# Mutating a minibinder against the 2-oxoglutarate carboxylase small subunit

Our target was the small subunit of a bacterial 2-oxoglutarate carboxylase.

Target sequence: MAIRKILVANRSEIAIRVFRAANELGLRTVAVFAEEDKLALHRFKADEAYQIGKGLGPIEAYLSIPEVIRVALESGADAIHPGYGLLSESPEFAEACAEAGITFIGPSPDTMRKLGNKVAARNLAIAAGVPVMPATDPLPDDMEVVKAEARRVATR

Starting binder: NEEIKKLVKRLRRFSKLIRAIFPYFDDPEKMKKVARRAFAKFLEKATDDEELPEKAIKLLKKMLSKAKSREEFFVKFKEFFKELIEYLEEKAKQ

A model of the two together, with the target as the first chain:
């Protein structure tokens, strides 16, 4: 399936960097912005821009799954790039994208939940006094996959 | 008819998602237009059938055109998907 238009569900420099990459690939771009960011540069660096989260605080606006999906549907975006932080680690957001027929650029919901479940299991074992490996160290057979994923997230 | 069962599951999720998003629209006519466009894009990904998308989109458009208010829109949208899913579930048993 061809991606022709991408929404960046983020703000500021994170969004601007993704817009530049998208433009180099010939994609159309969509920005979202909270009320506090109505004059932010990233709003003006995309081909289209939509306000989100009227009546919400600035952080809640960028975390609003319904508002971001609304803009993607309204603008006709084929994909959403969440940047990092905010909705980038939300399995619920990735699921909502899939249900709306929008490509989520990031790990699958199952992958996000598995990482969260490993942290929860480790914390439970610590509370019970059982020796555990550090939270970022998976079982040995998964180490290289987690290192590669961590590097990808860190370099974005 | 495993393909039809997959489509029904996706339709249920799509309908639920769109209903959750509708309160954030401030223009009823834009809401109808976006719902039809989103449904068309959804069907392109969800099925290889050539006739079902055209017929279903036409029917959705007709049912939504009768809605005079946001509340009527929600009711007719929900009814459309209920009827479509029931039709497909009956087909899946054959």
């Amino acid at each position: 399936m061809a991606i022709r238009k991408i929404l960046v569900a983020n703000r500021s420099e994170i969004a601007i960097r993704v817009f530049r990459a998208a433009n180099e690939l010939g994609l159309r771009t969509v920005a979202v912005f909270a009320e506090e960011d109505k004059l932010a540069l990233h709003r003006f660096k995309a081909d289209e821009a939509y306000q989100i989260g009227k009546g919400l605080g600035p952080i809640e606006a960028y975390l609003s799954i319904p508002e971001v999906i609304r803009v993607a549907l309204e603008s006709g975006a084929d994909a959403i790039h969440p940047g990092y932080g905010l909705l980038s680690e939300s399995p619920e957001f990735a699921e909502a994208c899939a249900e709306a027929g929008i490509t989520f650029i990031g790990p699958s919901p199952d992958t996000m939940r598995k990482l969260g479940n490993k942290v929860a299991a480790r914390n439970l074992a610590i509370a019970a006094g059982v020796p555990v490996m550090p939270a970022t160290d998976p079982l040995p057979d998964d180490m290289e996959v987690v290192k590669a994923e961590a590097r990808r997230v860190a370099t974005r | 008819n495993e393909e039809i069962k997959k489509l029904v599951k996706r339709l249920r999720r799509f309908s639920k998602l769109i209903r959750a998003i509708f309160p954030y629209f401030d223009d009823p006519e834009k809401m109808k237009k976006v719902a039809r466009r989103a449904f068309a894009k959804f069907l392109e990904k969800a099925t290889d059938d050539e006739e079902l998308p055209e017929k279903a989109i036409k029917l959705l458009k007709k049912m939504l055109s009768k809605a005079k208010s946001r509340e009527e829109f929600f009711v007719k949208f929900k009814e459309f998907f209920k009827e479509l899913i029931e039709y497909l579930e009956e087909k899946a048993k054959q």

None of these binders was made or assayed, so every structure and outcome is a computed prediction.

## I21Y/Y24N/R37I/K41Q

We begin with I21Y/Y24N/R37I/K41Q, which was predicted to weaken binding. It changed two residues in the binder's first helix and removed two positive charges from its second. Neither the starting design nor this mutant could be placed reliably on the target, so we had no contacts to explain the loss.

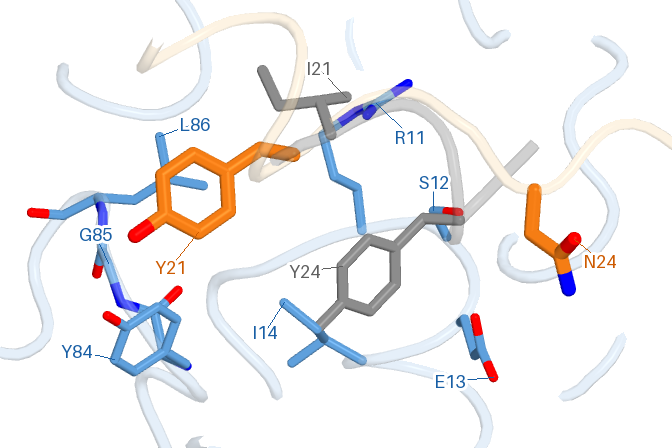
I21Y and Y24N near target Arg11, Glu13 and Tyr84, with the old binder laid onto the new pose; old side chains are gray, new ones orange and target residues blue. The close-ups each come from a single predicted structure, whose polar contacts are dashed; a bond that most other predictions lack is treated as absent in the text.

## R13K/Y24F/R37L/K41P

R13K/Y24F/R37L/K41P was expected to be a weaker binder than the start. Its position on the target was also uncertain. Proline may have disturbed the second helix, but we could not separate that from the other mutations.

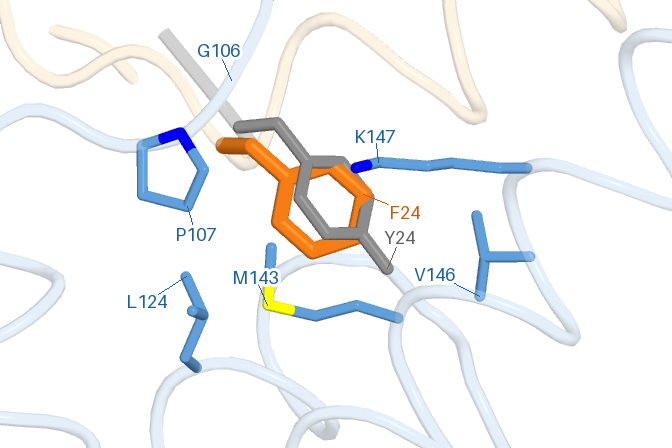
Y24F with target Pro107, Leu124 and Met143, the old binder laid onto the new pose.

## K62E

K62E was predicted to leave binding essentially unchanged. It reversed a charge on the binder's third helix without producing a trustworthy complex, and we kept the starting design.

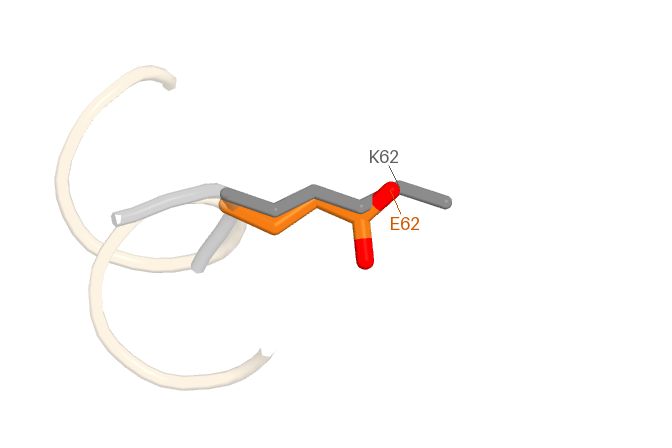
K62E, with no target residue near enough to draw.

## A38K

For A38K, the prediction was diminished binding. A long, charged side chain replaced a methyl group on the second helix. With no dependable placement before or after, the reason remained open.

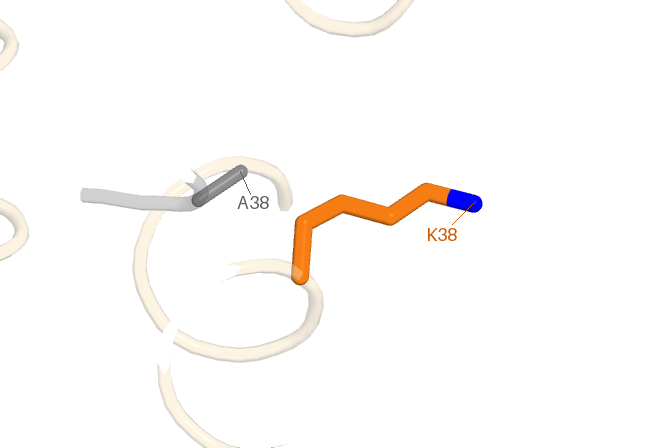
A38K, the old binder laid onto the new pose, with no target residue within drawing range.

## Y24D

Y24D, in the first helix, was predicted to strengthen binding and became the running best. We now had a credible complex, with the binder's first two helices against the target. Yet the new Asp24 lay near the target's Glu67, and two negative charges should repel, so that contact did not explain the gain.

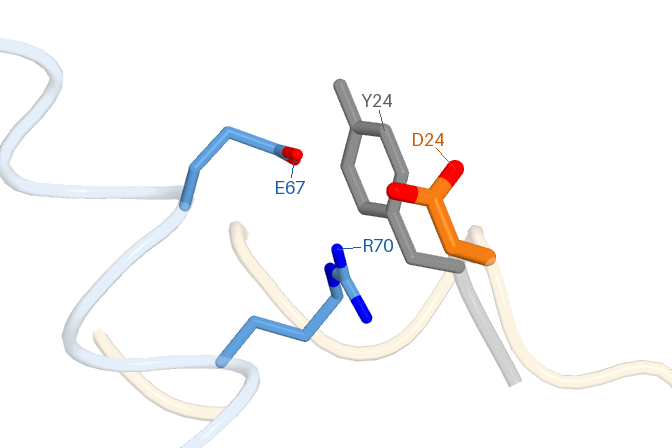
Y24D with target Glu67 and Arg70, the old binder laid onto the new pose.

## A38S

A38S was expected to be a much weaker binder than the running best. The binder's Ala38 had just grazed the target's Leu73 and Ala100, and with serine the placement became unreliable. Perhaps a hydroxyl was costly in such nonpolar surroundings.

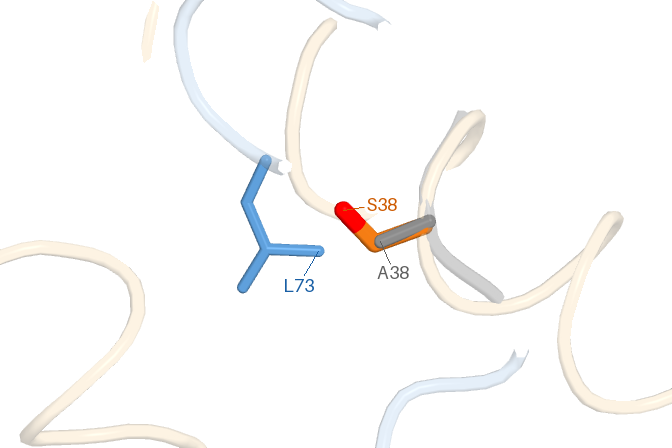
A38S with target Leu73, the mutant laid onto the earlier design's pose.

## L17V/A38W/E44F/K45Q

L17V/A38W/E44F/K45Q was predicted to diminish binding sharply. The binder's Leu17 had rested against target Glu99 and Ala100, and its Glu44 had hydrogen-bonded to the backbone of target Met1. Its Lys45 had lain against target Gly101 and hydrogen-bonded to Thr103. All three changed while a bulky tryptophan replaced Ala38, so no single mutation could be blamed for the loss of a defined complex.

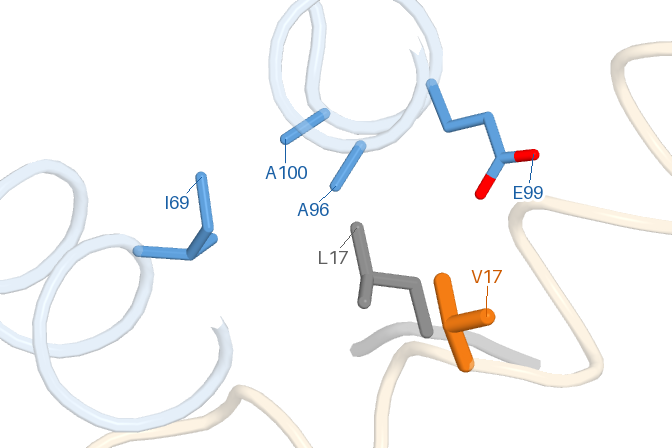
L17V with target Ile69, Ala96, Glu99 and Ala100, the mutant laid onto the earlier design's pose.

## K45E

K45E alone was predicted to weaken binding greatly, and it left the binder's position in doubt. Lysine can lay its long chain along the target's Gly101 loop and donate a hydrogen bond to Thr103. Glutamate is shorter, oppositely charged and normally only an acceptor, so it probably could not do the same job.

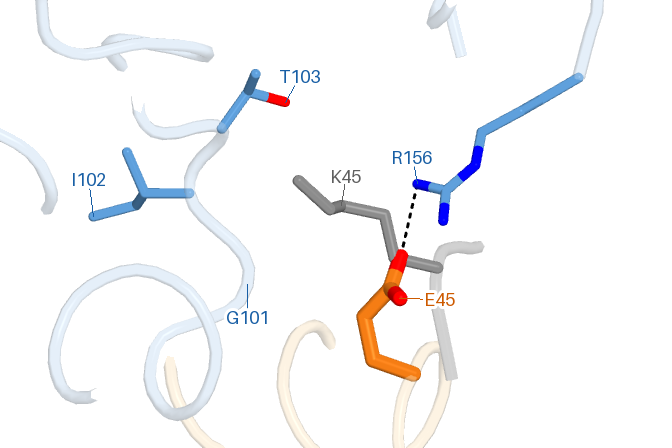
K45E with target Gly101, Ile102, Thr103 and Arg156.

## R13K/K41L/E44L/K45T

With R13K/K41L/E44L/K45T, we again had a design expected to be a far weaker binder. The binder's Arg13 had leaned on target Glu99, while its Lys41 had formed a salt bridge with target Asp78 and a hydrogen bond to the Gly76 backbone. Leucine can make neither bond. Glu44 and Lys45 went too, and the combined loss of polar contacts may explain why no clear complex emerged.

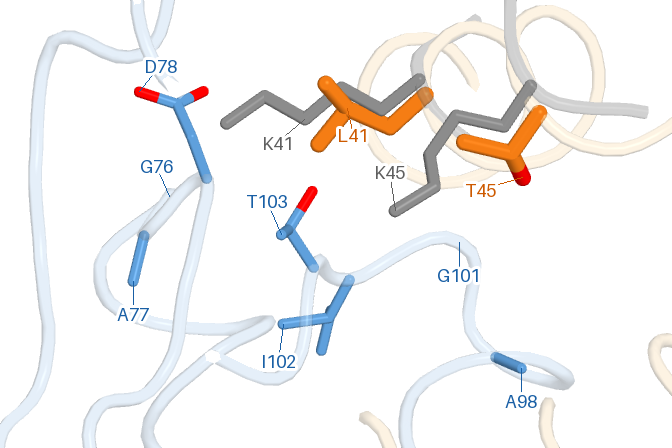
K41L and K45T with target Gly76, Asp78, Gly101 and Thr103, the mutant laid onto the earlier design's pose.

## I21V/R37H/F42W/K45H

A large drop in binding was predicted for I21V/R37H/F42W/K45H. In the binder, Ile21 had sat against target Ile69 and Arg70, Arg37 had hydrogen-bonded to the backbone of target Leu73 and Glu74, and Phe42 had skimmed target Glu99 through Gly101. The mutant had no reliable placement. Histidine may have been too short at 37 or 45, though neither change was isolated.

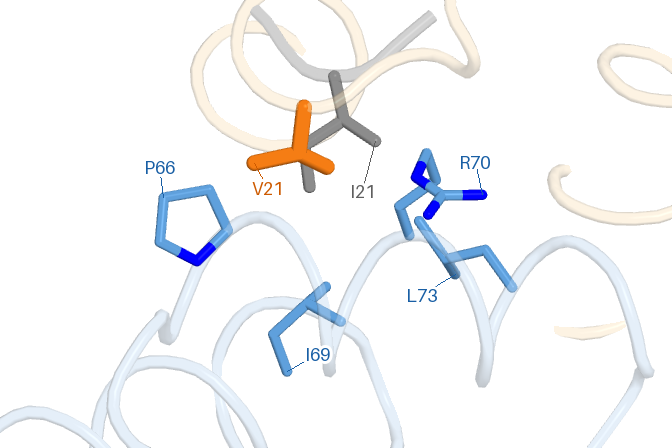
I21V with target Pro66, Ile69, Arg70 and Leu73.

## I18V

I18V was expected to be a much weaker binder. Ile18, on the binder's first helix, had only brushed the target's Leu73, yet removing one methyl group left the whole complex uncertain. So light a contact hardly explained this; the residue may also have supported the binder's own fold.

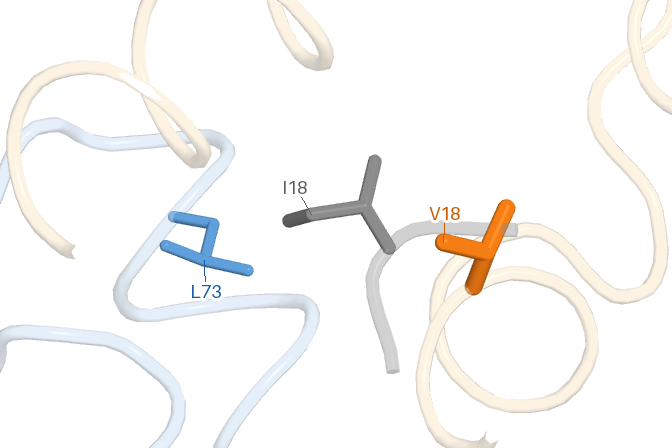
I18V with target Leu73.

## I21V

On its own, I21V was predicted to boost binding greatly, and it became the running best. The binder's residue 21 shifted from target Ile69 and Arg70 to Pro66 and Ile69. Binder Ile18 now pressed against target Leu73, and binder Pro23 met target Arg70 and Glu74. Asp24's unfavorable approach to target Glu67 disappeared, as did binder Lys30's contact with Glu74.

The smaller side chain apparently let the helix settle differently. This also suggested that the earlier loss with I21V/R37H/F42W/K45H came from the accompanying mutations.

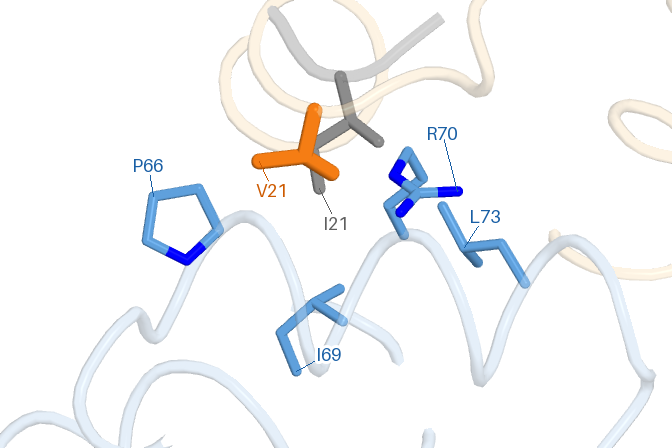
I21V with target Pro66, Ile69, Arg70 and Leu73.

## D24L

D24L was predicted to weaken binding substantially. The binder's Asp24 had no lasting partner, whereas Leu24 reached target Pro66, Glu67 and Arg70. Binder Val21 and Phe25 also gained Arg70, and Lys30 regained Glu74. However, three pairings of binder with target vanished: Phe14 with Ala100, Ile18 with Leu73 and Pro23 with Arg70. The leucine may have gained its contacts by pulling the rest of the helix out of place.

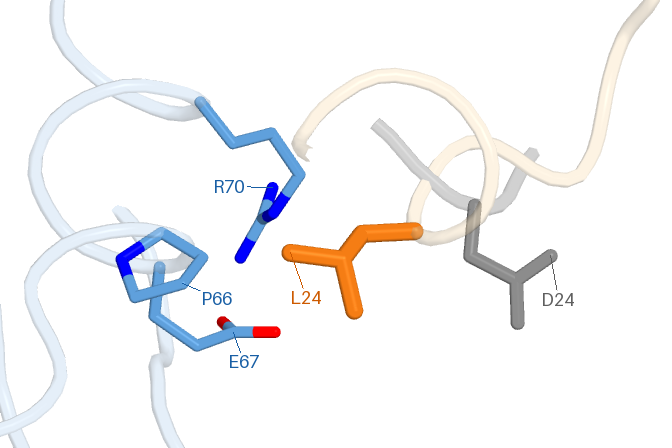
D24L with target Pro66, Glu67 and Arg70, the old binder laid onto the new pose.

## I18T

Binding was predicted to diminish steeply with I18T. The binder's Ile18 had been nestled against target Leu73, and the smaller, polar threonine gave no dependable complex. Together with I18V, this suggested a need for isoleucine's full nonpolar bulk.

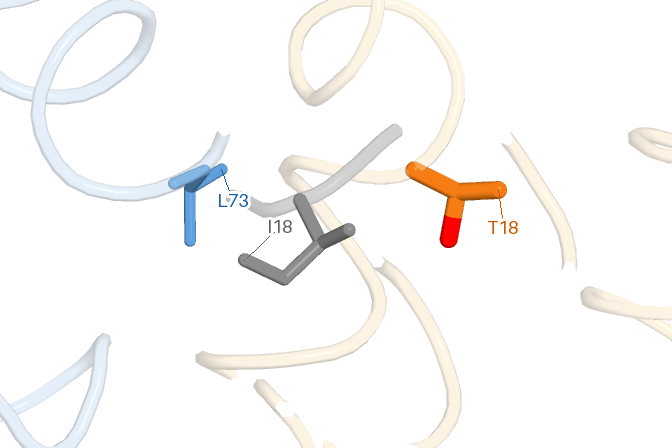
I18T with target Leu73, the mutant laid onto the earlier design's pose.

## F14Y/A20I/D24L/K91L

F14Y/A20I/D24L/K91L was expected to be a stronger binder and took over as the running best. The binder's Tyr14 kept phenylalanine's contact with target Ala100. Ile20 reached target Pro66, where alanine had made no lasting contact, and Leu24 met Pro66 and Glu67. Position 91, in the fourth helix, stayed out of the interface.

As with D24L alone, binder Val21 and Phe25 gained target Arg70 and Lys30 gained Glu74, while Ile18 and Pro23 lost Leu73 and Arg70, respectively. Val21 also left Pro66. Keeping hold of Ala100 while covering Pro66 may have made the difference, but no one mutation could take the credit.

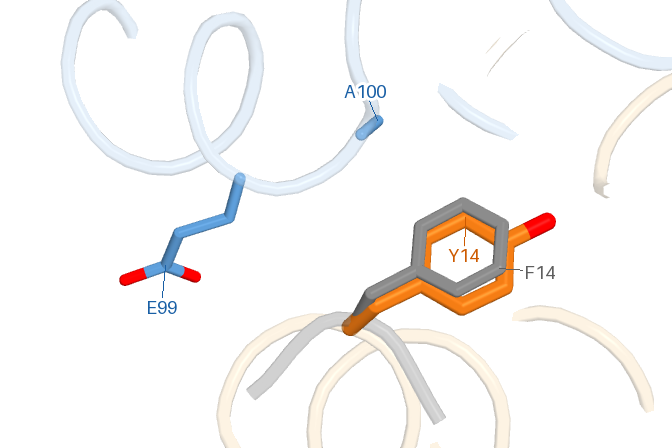
F14Y with target Glu99 and Ala100.

## R13Y/L17E/L24N/A38F

R13Y/L17E/L24N/A38F was predicted to weaken binding markedly and could not be placed with confidence. It altered the binder's Arg13 against target Glu99, Leu24 against Pro66 and Glu67, and Ala38 beside Leu73. It also put a negative charge where binder Leu17 had covered target Ala96, Glu99 and Ala100. Repulsion or crowding was plausible, but we could not tell them apart.

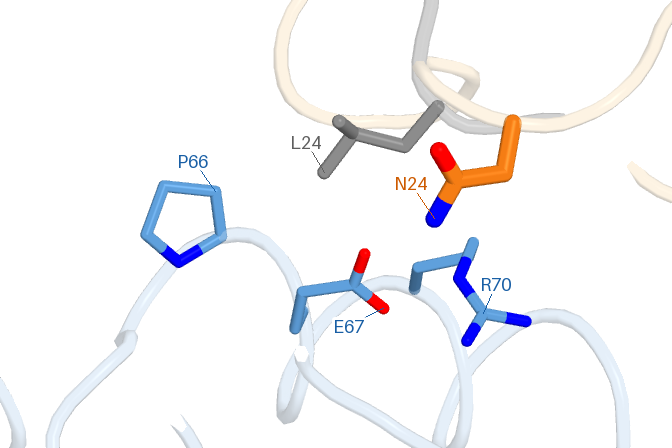
L24N with target Pro66, Glu67 and Arg70, the mutant laid onto the earlier design's pose.

## The resulting design and what the predictions favored

The best design overall carried F14Y/A20I/I21V/Y24L/K91L relative to the start. It had a confidently modelled interface and was expected to be a far stronger binder.

Final binder: NEEIKKLVKRLRRYSKLIRIVFPLFDDPEKMKKVARRAFAKFLEKATDDEELPEKAIKLLKKMLSKAKSREEFFVKFKEFFKELIEYLEELAKQ

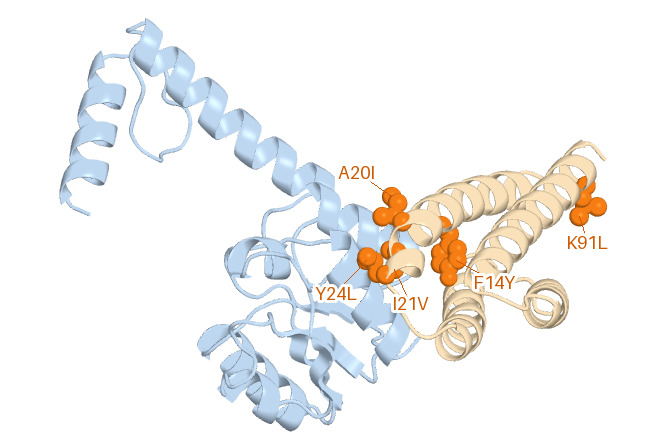
The final complex, with the target pale blue, the binder pale orange and side chains that differ from the start as orange spheres.

So what did this target want? The predictions favored a largely nonpolar first helix on the binder. An aromatic residue at 14 and Leu17 covered the area around target Ala100, with Arg13 alongside Glu99. Ile20, Val21 and Leu24 covered target Pro66 through Arg70, and valine was clearly preferred to isoleucine at 21. Binder Phe25, Lys30 and Val34 extended the contact across target Arg70, Leu73 and Glu74, with Lys30 forming a salt bridge to Glu74.

On the binder's second helix, the predictions favored keeping long, positive hydrogen-bond donors: Arg37 for the backbone of target Leu73 and Glu74, Lys41 for Gly76 and Asp78, and Lys45 for Gly101 and Thr103. Only Lys45 was mutated alone, so the case for the other two was less direct.

The predictions argued against an acid at binder position 45, anything larger or more polar than alanine at 38, and a shortened Ile18, even though that residue made no steady target contact in the final design. They also argued against installing Leu24 by itself, since it was favored only in combination with other mutations.